# Side-chain changes in a minibinder against ParE

The target is the plasmid stabilization system protein ParE from Flavobacterium, and the binder is a helical miniprotein of 90 residues.

Target sequence: MVFKVFLLPLAKKEINESIDFYESKRKGLGKEFLIHLTSYIKILKVYPHICAIKKLPHYRELPLKKFPFVIIFEISQNEVIVHSVFHTSRNSHKKP

Starting binder sequence: GVEETIREFLRNPSFTPESIVRILVSVFGFDADEILREALRQGVAPEAEIRRALVEAEAERARIFGEAAELARGLSVAETRDLLLEVLRQ

Structure prediction before any mutation:
């Protein structure tokens, strides 16, 4: 069973900002971030229910291993709705 | 950690031992030796079953992460972003 994944506007903005940030630190590092994020999206498309609800009423979290980010999402009707790709140390003031 | 995560899954009897191990490896990326020790301690399944599930789960994770890296080989940052967008739509 494969879920469709939708990024809400905040998540899109955060991804683009993160790409720009990492590219400013070293050429190609934004690509590494994107590859890593893509692997976690592929996991969510197949196994989205494995992440327990962390924040009531419906939000689930999937931390990335190589970058200090958490995917914050919910599941609705065979869709994964990504609310935020949240930087855990820079934006503590924050979570949707 | 591994201990709390296994305990949480065991509260829900619909999770099989294989599925618990698969999730711990594929999603959380926990260390296999740590998973083995803690799954045995909590009585998840016989050792042979846990070890088989670990081998299979590690192979699955390697395929998922390796596939993403291979698809992006030679791509620019912009092309890699387009790859992500394509994965979302599938």
């Amino acid at each position: 069973m494969v879920f469709k994944v939708f990024l809400l506007p905040l998540a899109k903005k955060e991804i683009n900002e993160s790409i720009d940030f990492y590219e400013s630190k070293r050429k190609g590092l934004g690509k590494e971030f994107l590859i890593h994020l893509t692997s976690y999206i592929k996991i969510l498309k197949v196994y989205p229910h494995i992440c327990a609800i962390k924040k009531l009423p419906h939000y689930r979290e999937l931390p990335l291993k190589k970058f200090p980010f958490v995917i914050i999402f919910e599941i609705s009707q065979n869709e994964v709705i990504v609310h935020s790709v949240f930087h855990t140390s820079r934006n503590s003031h924050k979570k949707p | 950690g591994v201990e709390e995560t296994i305990r949480e899954f065991l509260r829900n009897p619909s999770f099989t031992p294989e599925s618990i191990v698969r999730i711990l490896v594929s999603v959380f990326g926990f260390d296999a030796d740590e998973i083995l020790r803690e799954a045995l301690r909590q009585g998840v399944a016989p050792e042979a079953e846990i070890r088989r599930a670990l081998v299979e789960a590690e192979a699955e994770r390697a395929r998922i992460f390796g596939e993403a890296a291979e698809l992006a080989r030679g791509l620019s940052v912009a092309e890699t972003r387009d790859l992500l967008l394509e994965v979302l739509r599938q």

The site centers on a target helix that runs through K31, S39 and I43 and mixes hydrophobic side chains with polar ones. Target Y47 and I50 lie beyond its end, and a nearby strand contributes V5 and L7. The binder covers this surface mainly with helices 2, 4 and 5.

All structures and outcomes here come from computation, not from measurement. Each variant is compared with the baseline, meaning the best design so far.

## 1. E67→P

Binder E67, in helix 4, forms a salt bridge with target K42. With E67→P, predicted binding is greatly weakened relative to the baseline. The variant cannot be placed reliably on the target. Proline lacks the amide hydrogen that a helix needs, so it probably distorts helix 4.

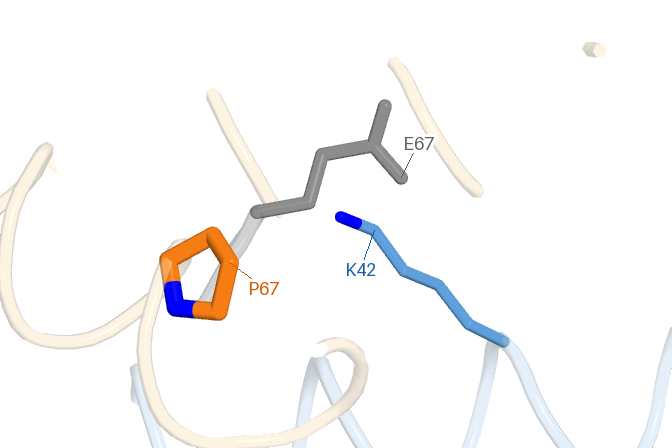
E67→P near target K42, with the old side chain in gray, the new one in orange and target residues in blue. Only one of the repeated predictions is pictured each time, with dashes for its possible hydrogen bonds; the description keeps to bonds found in a majority of the models.

## 2. F65→Y

Binder F65, also in helix 4, rests against target S39, Y40 and I43. Applied to the baseline, F65→Y is predicted to disfavor binding. The tyrosine lies against target I35 and H36 instead, and binder E60 loses its hydrogen bond to target Y47. The original site may have no comfortable place for a hydroxyl.

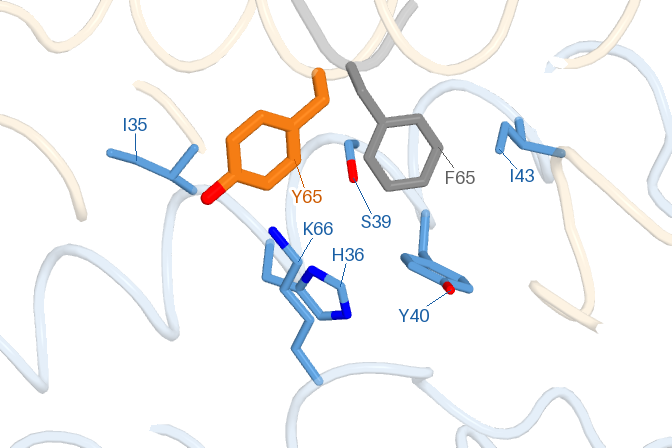
F65→Y with target I35, H36, S39, Y40 and I43.

## 3. A68→E

The mutation A68→E replaces a helix 4 methyl group that touches target S39. The computed verdict is strongly destabilizing for binding. No trustworthy arrangement of the complex emerges. A plausible cause is that a longer, charged group is forced into a close fit where it would have to shed water.

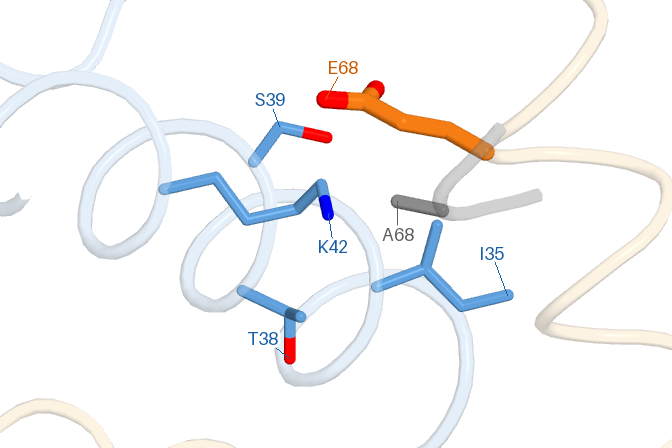
The A68→E variant laid onto the earlier design's pose, with target I35, T38, S39 and K42.

## 4. I23→F

Binder I23, in helix 2, contacts target I50. With I23→F, the prediction is that the binder may well bind more avidly. Phenylalanine keeps I50 and also reaches target Y47, although binder R22 stops leaning on that tyrosine. The broad ring appears to suit this hydrophobic pair, and F23 joins the baseline.

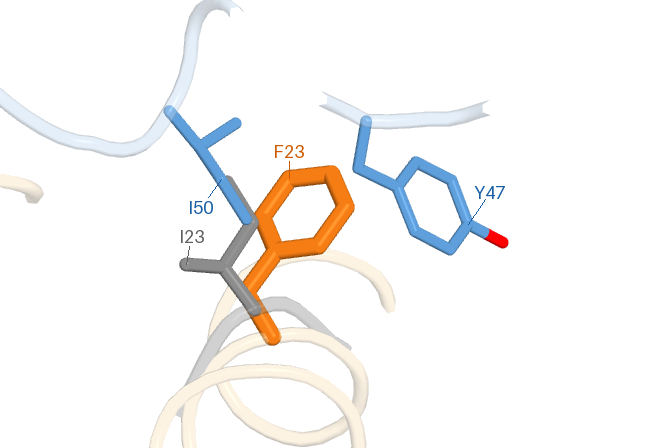
I23→F with target Y47 and I50.

## 5. F9→L

Binder F9, in helix 1, has no consistent contact with the target. The F9→L variant is modelled as an improved binder, and L9 is carried forward. Leucine only grazes target I50, so the contacts do not explain the gain. A better fit among the binder's own helices is one possibility.

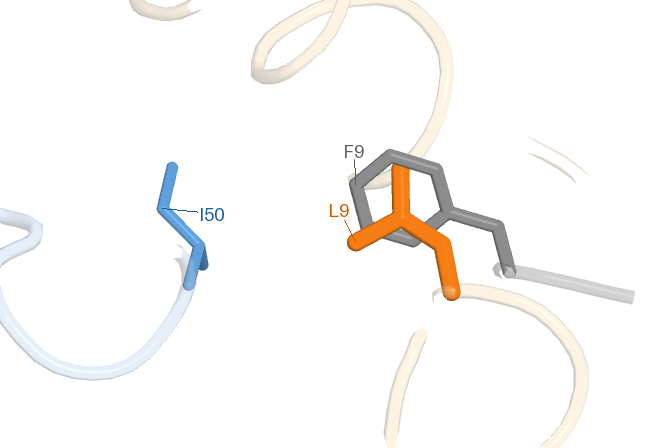
F9→L with target I50.

## 6. R61→M

Binder R61, in helix 4, hydrogen-bonds to target Y40. After R61→M, computed binding is much weaker than in the baseline. Methionine settles against target I43 but does not replace that bond.

The changes spread: binder V27 leaves target Y47, binder I64 leaves target K42, and the backbone of binder G29 loses its hydrogen bond to target K65, while binder F65 picks up target H36. Arginine's polar tip seems to help align the surrounding interface.

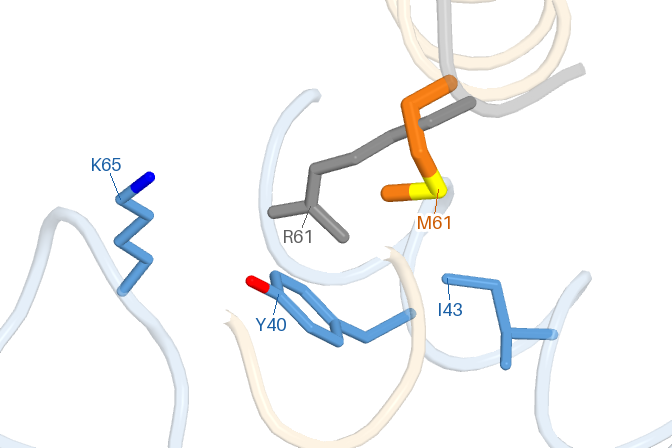
R61→M with target Y40, I43 and K65.

## 7. E67→Y

The mutation E67→Y puts an aromatic ring in place of the glutamate paired with target K42. Applied to this baseline, it is predicted to disfavor binding strongly.

Tyrosine hardly reaches K42. Binder I64 comes away from target K42 and I43, and binder E60 loses its hydrogen bond to target Y47. Binder L9 gains packing against target I50, and binder R89 a backbone hydrogen bond with target K4. The harm may come from this wider shift more than from the missing charge.

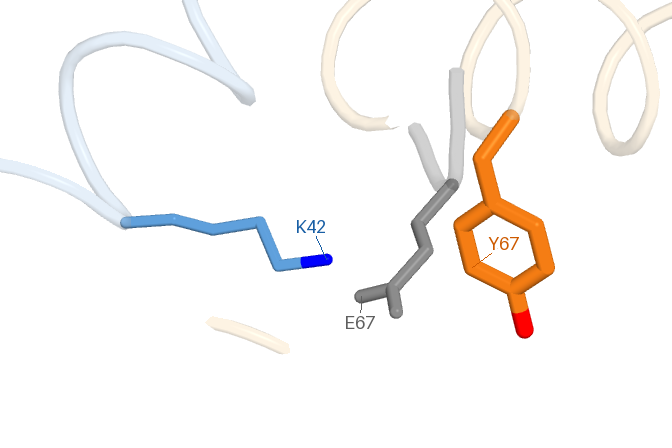
E67→Y with target K42.

## 8. F23→M

Binder F23 spans target Y47 and I50. The change F23→M is computed to be destabilizing for binding. Methionine retains only I50, and binder V27 also loses touch with Y47. Like the original isoleucine, methionine is hydrophobic but misses the tyrosine, which suggests that the ring's shape and reach matter.

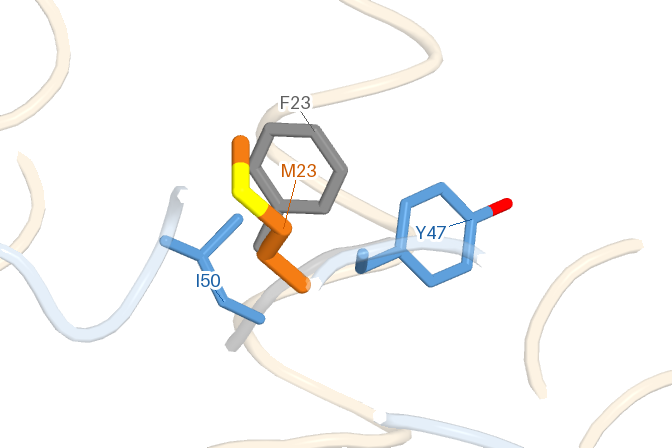
F23→M with target Y47 and I50.

## 9. S26→V

Binder S26, in helix 2, only brushes target I43. With S26→V, the binder is expected to hold the target more avidly. Valine sits against target Y47, probably extending the nonpolar surface that binder F23 and V27 offer to that ring. V26 enters the baseline.

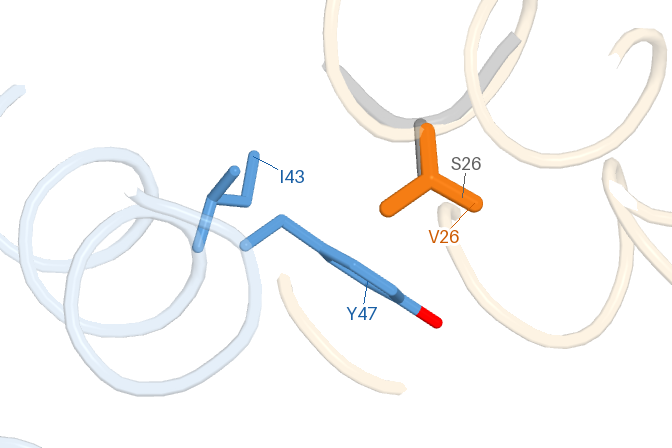
S26→V with target I43 and Y47.

## 10. L84→S

Binder L84, in helix 5, nestles among target L37, T38 and I41. The L84→S variant is predicted to be an impaired binder. Serine hydrogen-bonds to T38, but binder V87 loses both its contact with T38 and its backbone hydrogen bond to target K45. A small polar group apparently cannot stand in for leucine's hydrophobic bulk.

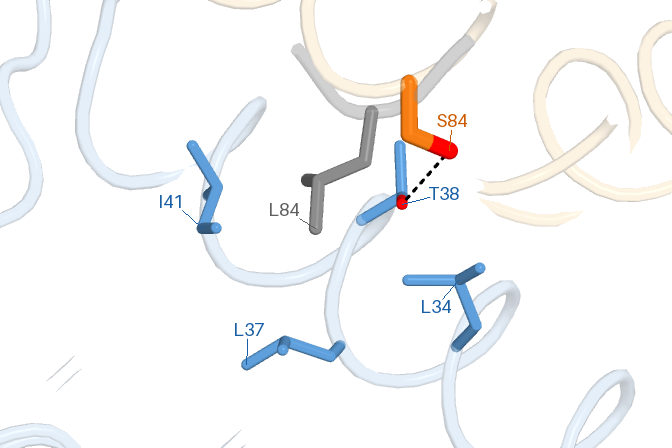
L84→S with target L34, L37, T38 and I41.

## 11. A68→W

In the current baseline, binder A68 lies against target T38 and S39. With A68→W, modelled binding is weakened. Tryptophan contacts target T38 and K42, and binder E67 loses its salt bridge to K42. Both replacements at this position point to a space best suited to a small residue, though the large ring costs less than the charged glutamate.

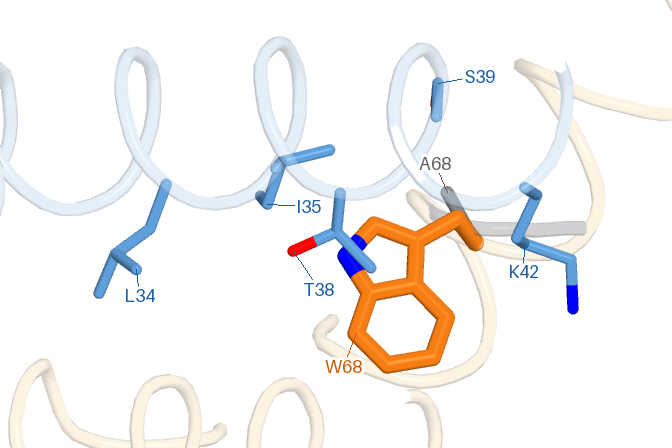
A68→W with target L34, I35, T38, S39 and K42.

## 12. E67→A

The mutation E67→A trims the salt-bridge partner of target K42 to a methyl group. Applied to the baseline, it is predicted to be roughly binding-neutral, so E67 stays. Alanine makes only marginal contact with K42. The salt bridge therefore seems dispensable, which supports backbone distortion as the explanation for the proline result.

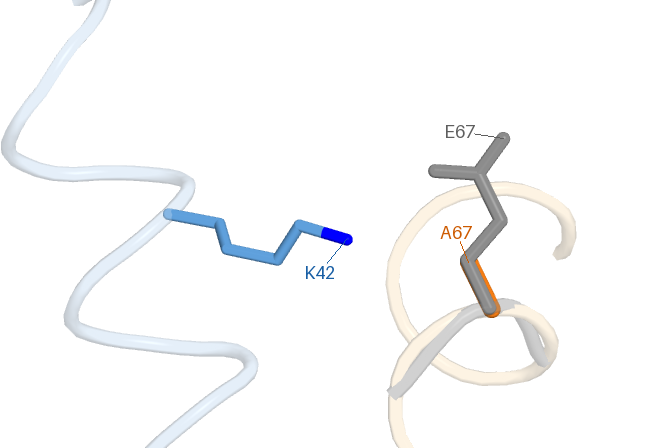
E67→A with target K42.

## 13. E60→K

Binder E60, in helix 4, lies against target Y47 and hydrogen-bonds to it. For the charge reversal E60→K, the computed verdict is about neutral for binding, and the baseline keeps E60. Lysine preserves the packing without the hydrogen bond, and binder R22 also loses its bond to Y47. Nonpolar contact with this ring may count for more than those bonds do.

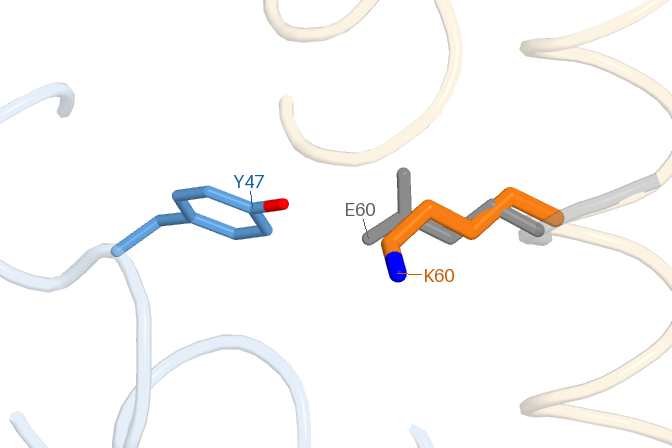
E60→K with target Y47.

## 14. I64→E

Binder I64, in helix 4, fits against target S39, K42 and I43. With I64→E, the binder is expected to bind far less avidly. Glutamate finds no lasting contact, binder R22 and V26 lose their interactions with target Y47, and binder F65 leaves target S39.

New contacts elsewhere, including a salt bridge from binder E4 to target K54, do not compensate. Despite the nearby lysine, this position appears to need a hydrophobic side chain.

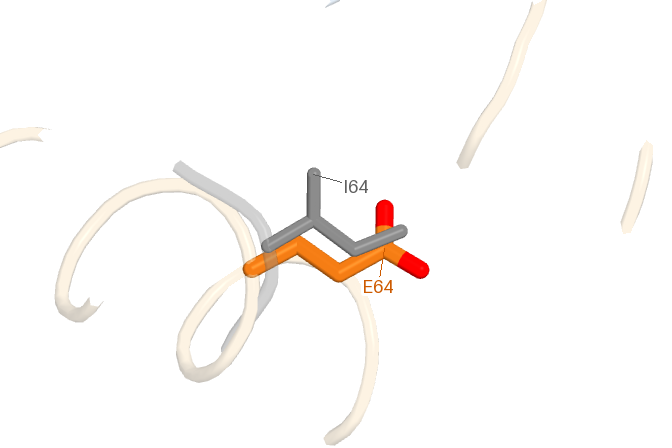
I64→E with the old binder laid onto the new pose, where no target residue is close enough to be drawn.

## 15. L88→A

Binder L88, in helix 5, contacts target V5, L7 and I41, while its backbone hydrogen-bonds to the V5 backbone and to target K45. The L88→A variant is modelled as an improved binder and becomes the baseline.

Alanine keeps the backbone bonds and the V5 contact but gives up L7 and I41, and binder L84 comes away from target T38 and I41. These losses do not explain the gain. Perhaps a smaller side chain lets the backbone sit more easily beside the target strand.

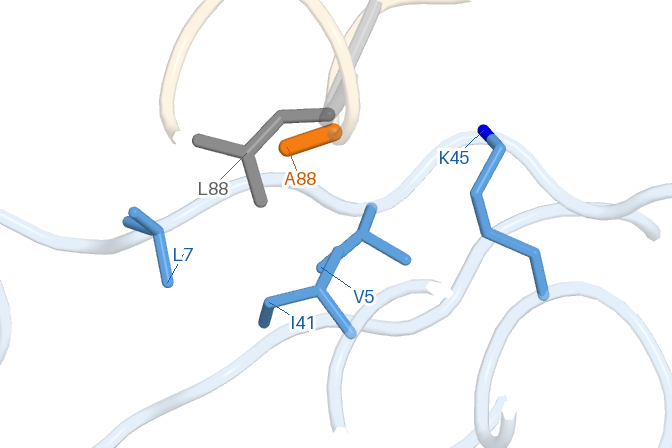
L88→A with target V5, L7, I41 and K45.

## 16. E67→Y

Binder E67 still pairs with target K42, and E67→Y is now made in a baseline carrying V26 and A88. Predicted binding is essentially unchanged, so E67 remains. Tyrosine makes no persistent target contact.

The same mutation is very costly in variant 7, so its effect depends on context. The intervening mutations may steady the interface, but neither can be credited alone.

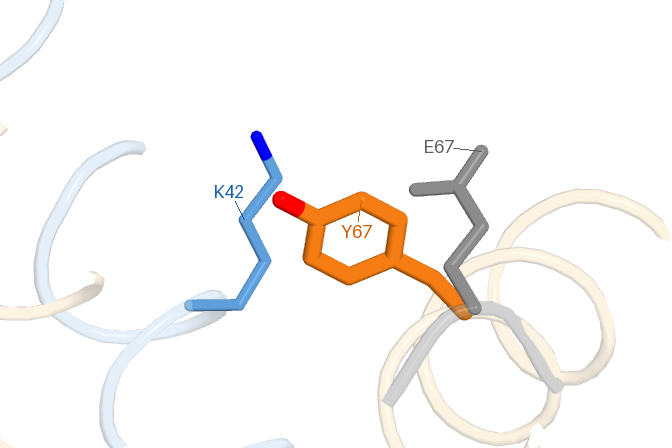
E67→Y in the later baseline, with target K42.

## The best design and what ParE asks of a binder

The best design combines F9→L, I23→F, S26→V and L88→A. It is predicted to bind far better than the start, and its interface is modelled with confidence.

Final binder sequence: GVEETIRELLRNPSFTPESIVRFLVVVFGFDADEILREALRQGVAPEAEIRRALVEAEAERARIFGEAAELARGLSVAETRDLLLEVARQ

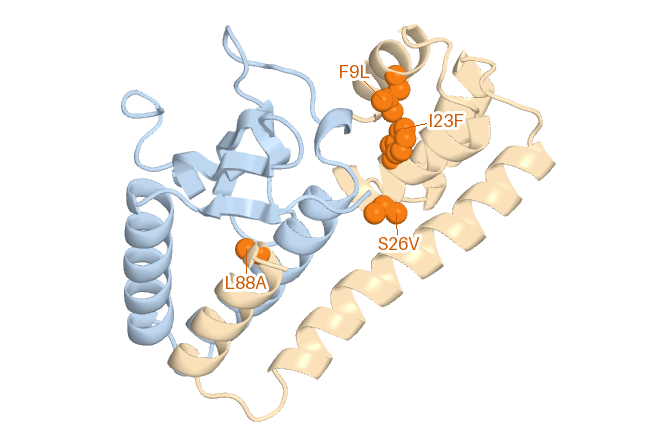
The whole final complex, with the target in pale blue, the binder in pale orange and side chains that differ from the start as orange spheres.

Along the target helix around S39, Y40 and I43, the predictions favor a closely fitting helix 4: hydrophobic I64, an F65 ring without a hydroxyl, a small A68, and R61 to hydrogen-bond with target Y40. At target Y47 and I50, they favor nonpolar cover from helix 2, with aromatic F23 and compact V26. In helix 5, they prefer leucine to serine at binder position 84, but alanine to leucine at 88, where the backbone supplies the hydrogen bonds. Leucine is also preferred at position 9, although it scarcely meets the target.

The predictions argue against glutamate at binder positions 64 and 68, bulk at 68, methionine at 23 or 61, and proline at 67. The negative charges at 60 and 67 each appear optional, though tyrosine at 67 is tolerated in only one of the backgrounds tried. Overall, they favor intact helices and well-fitted hydrophobic side chains, supported by the polar link to target Y40.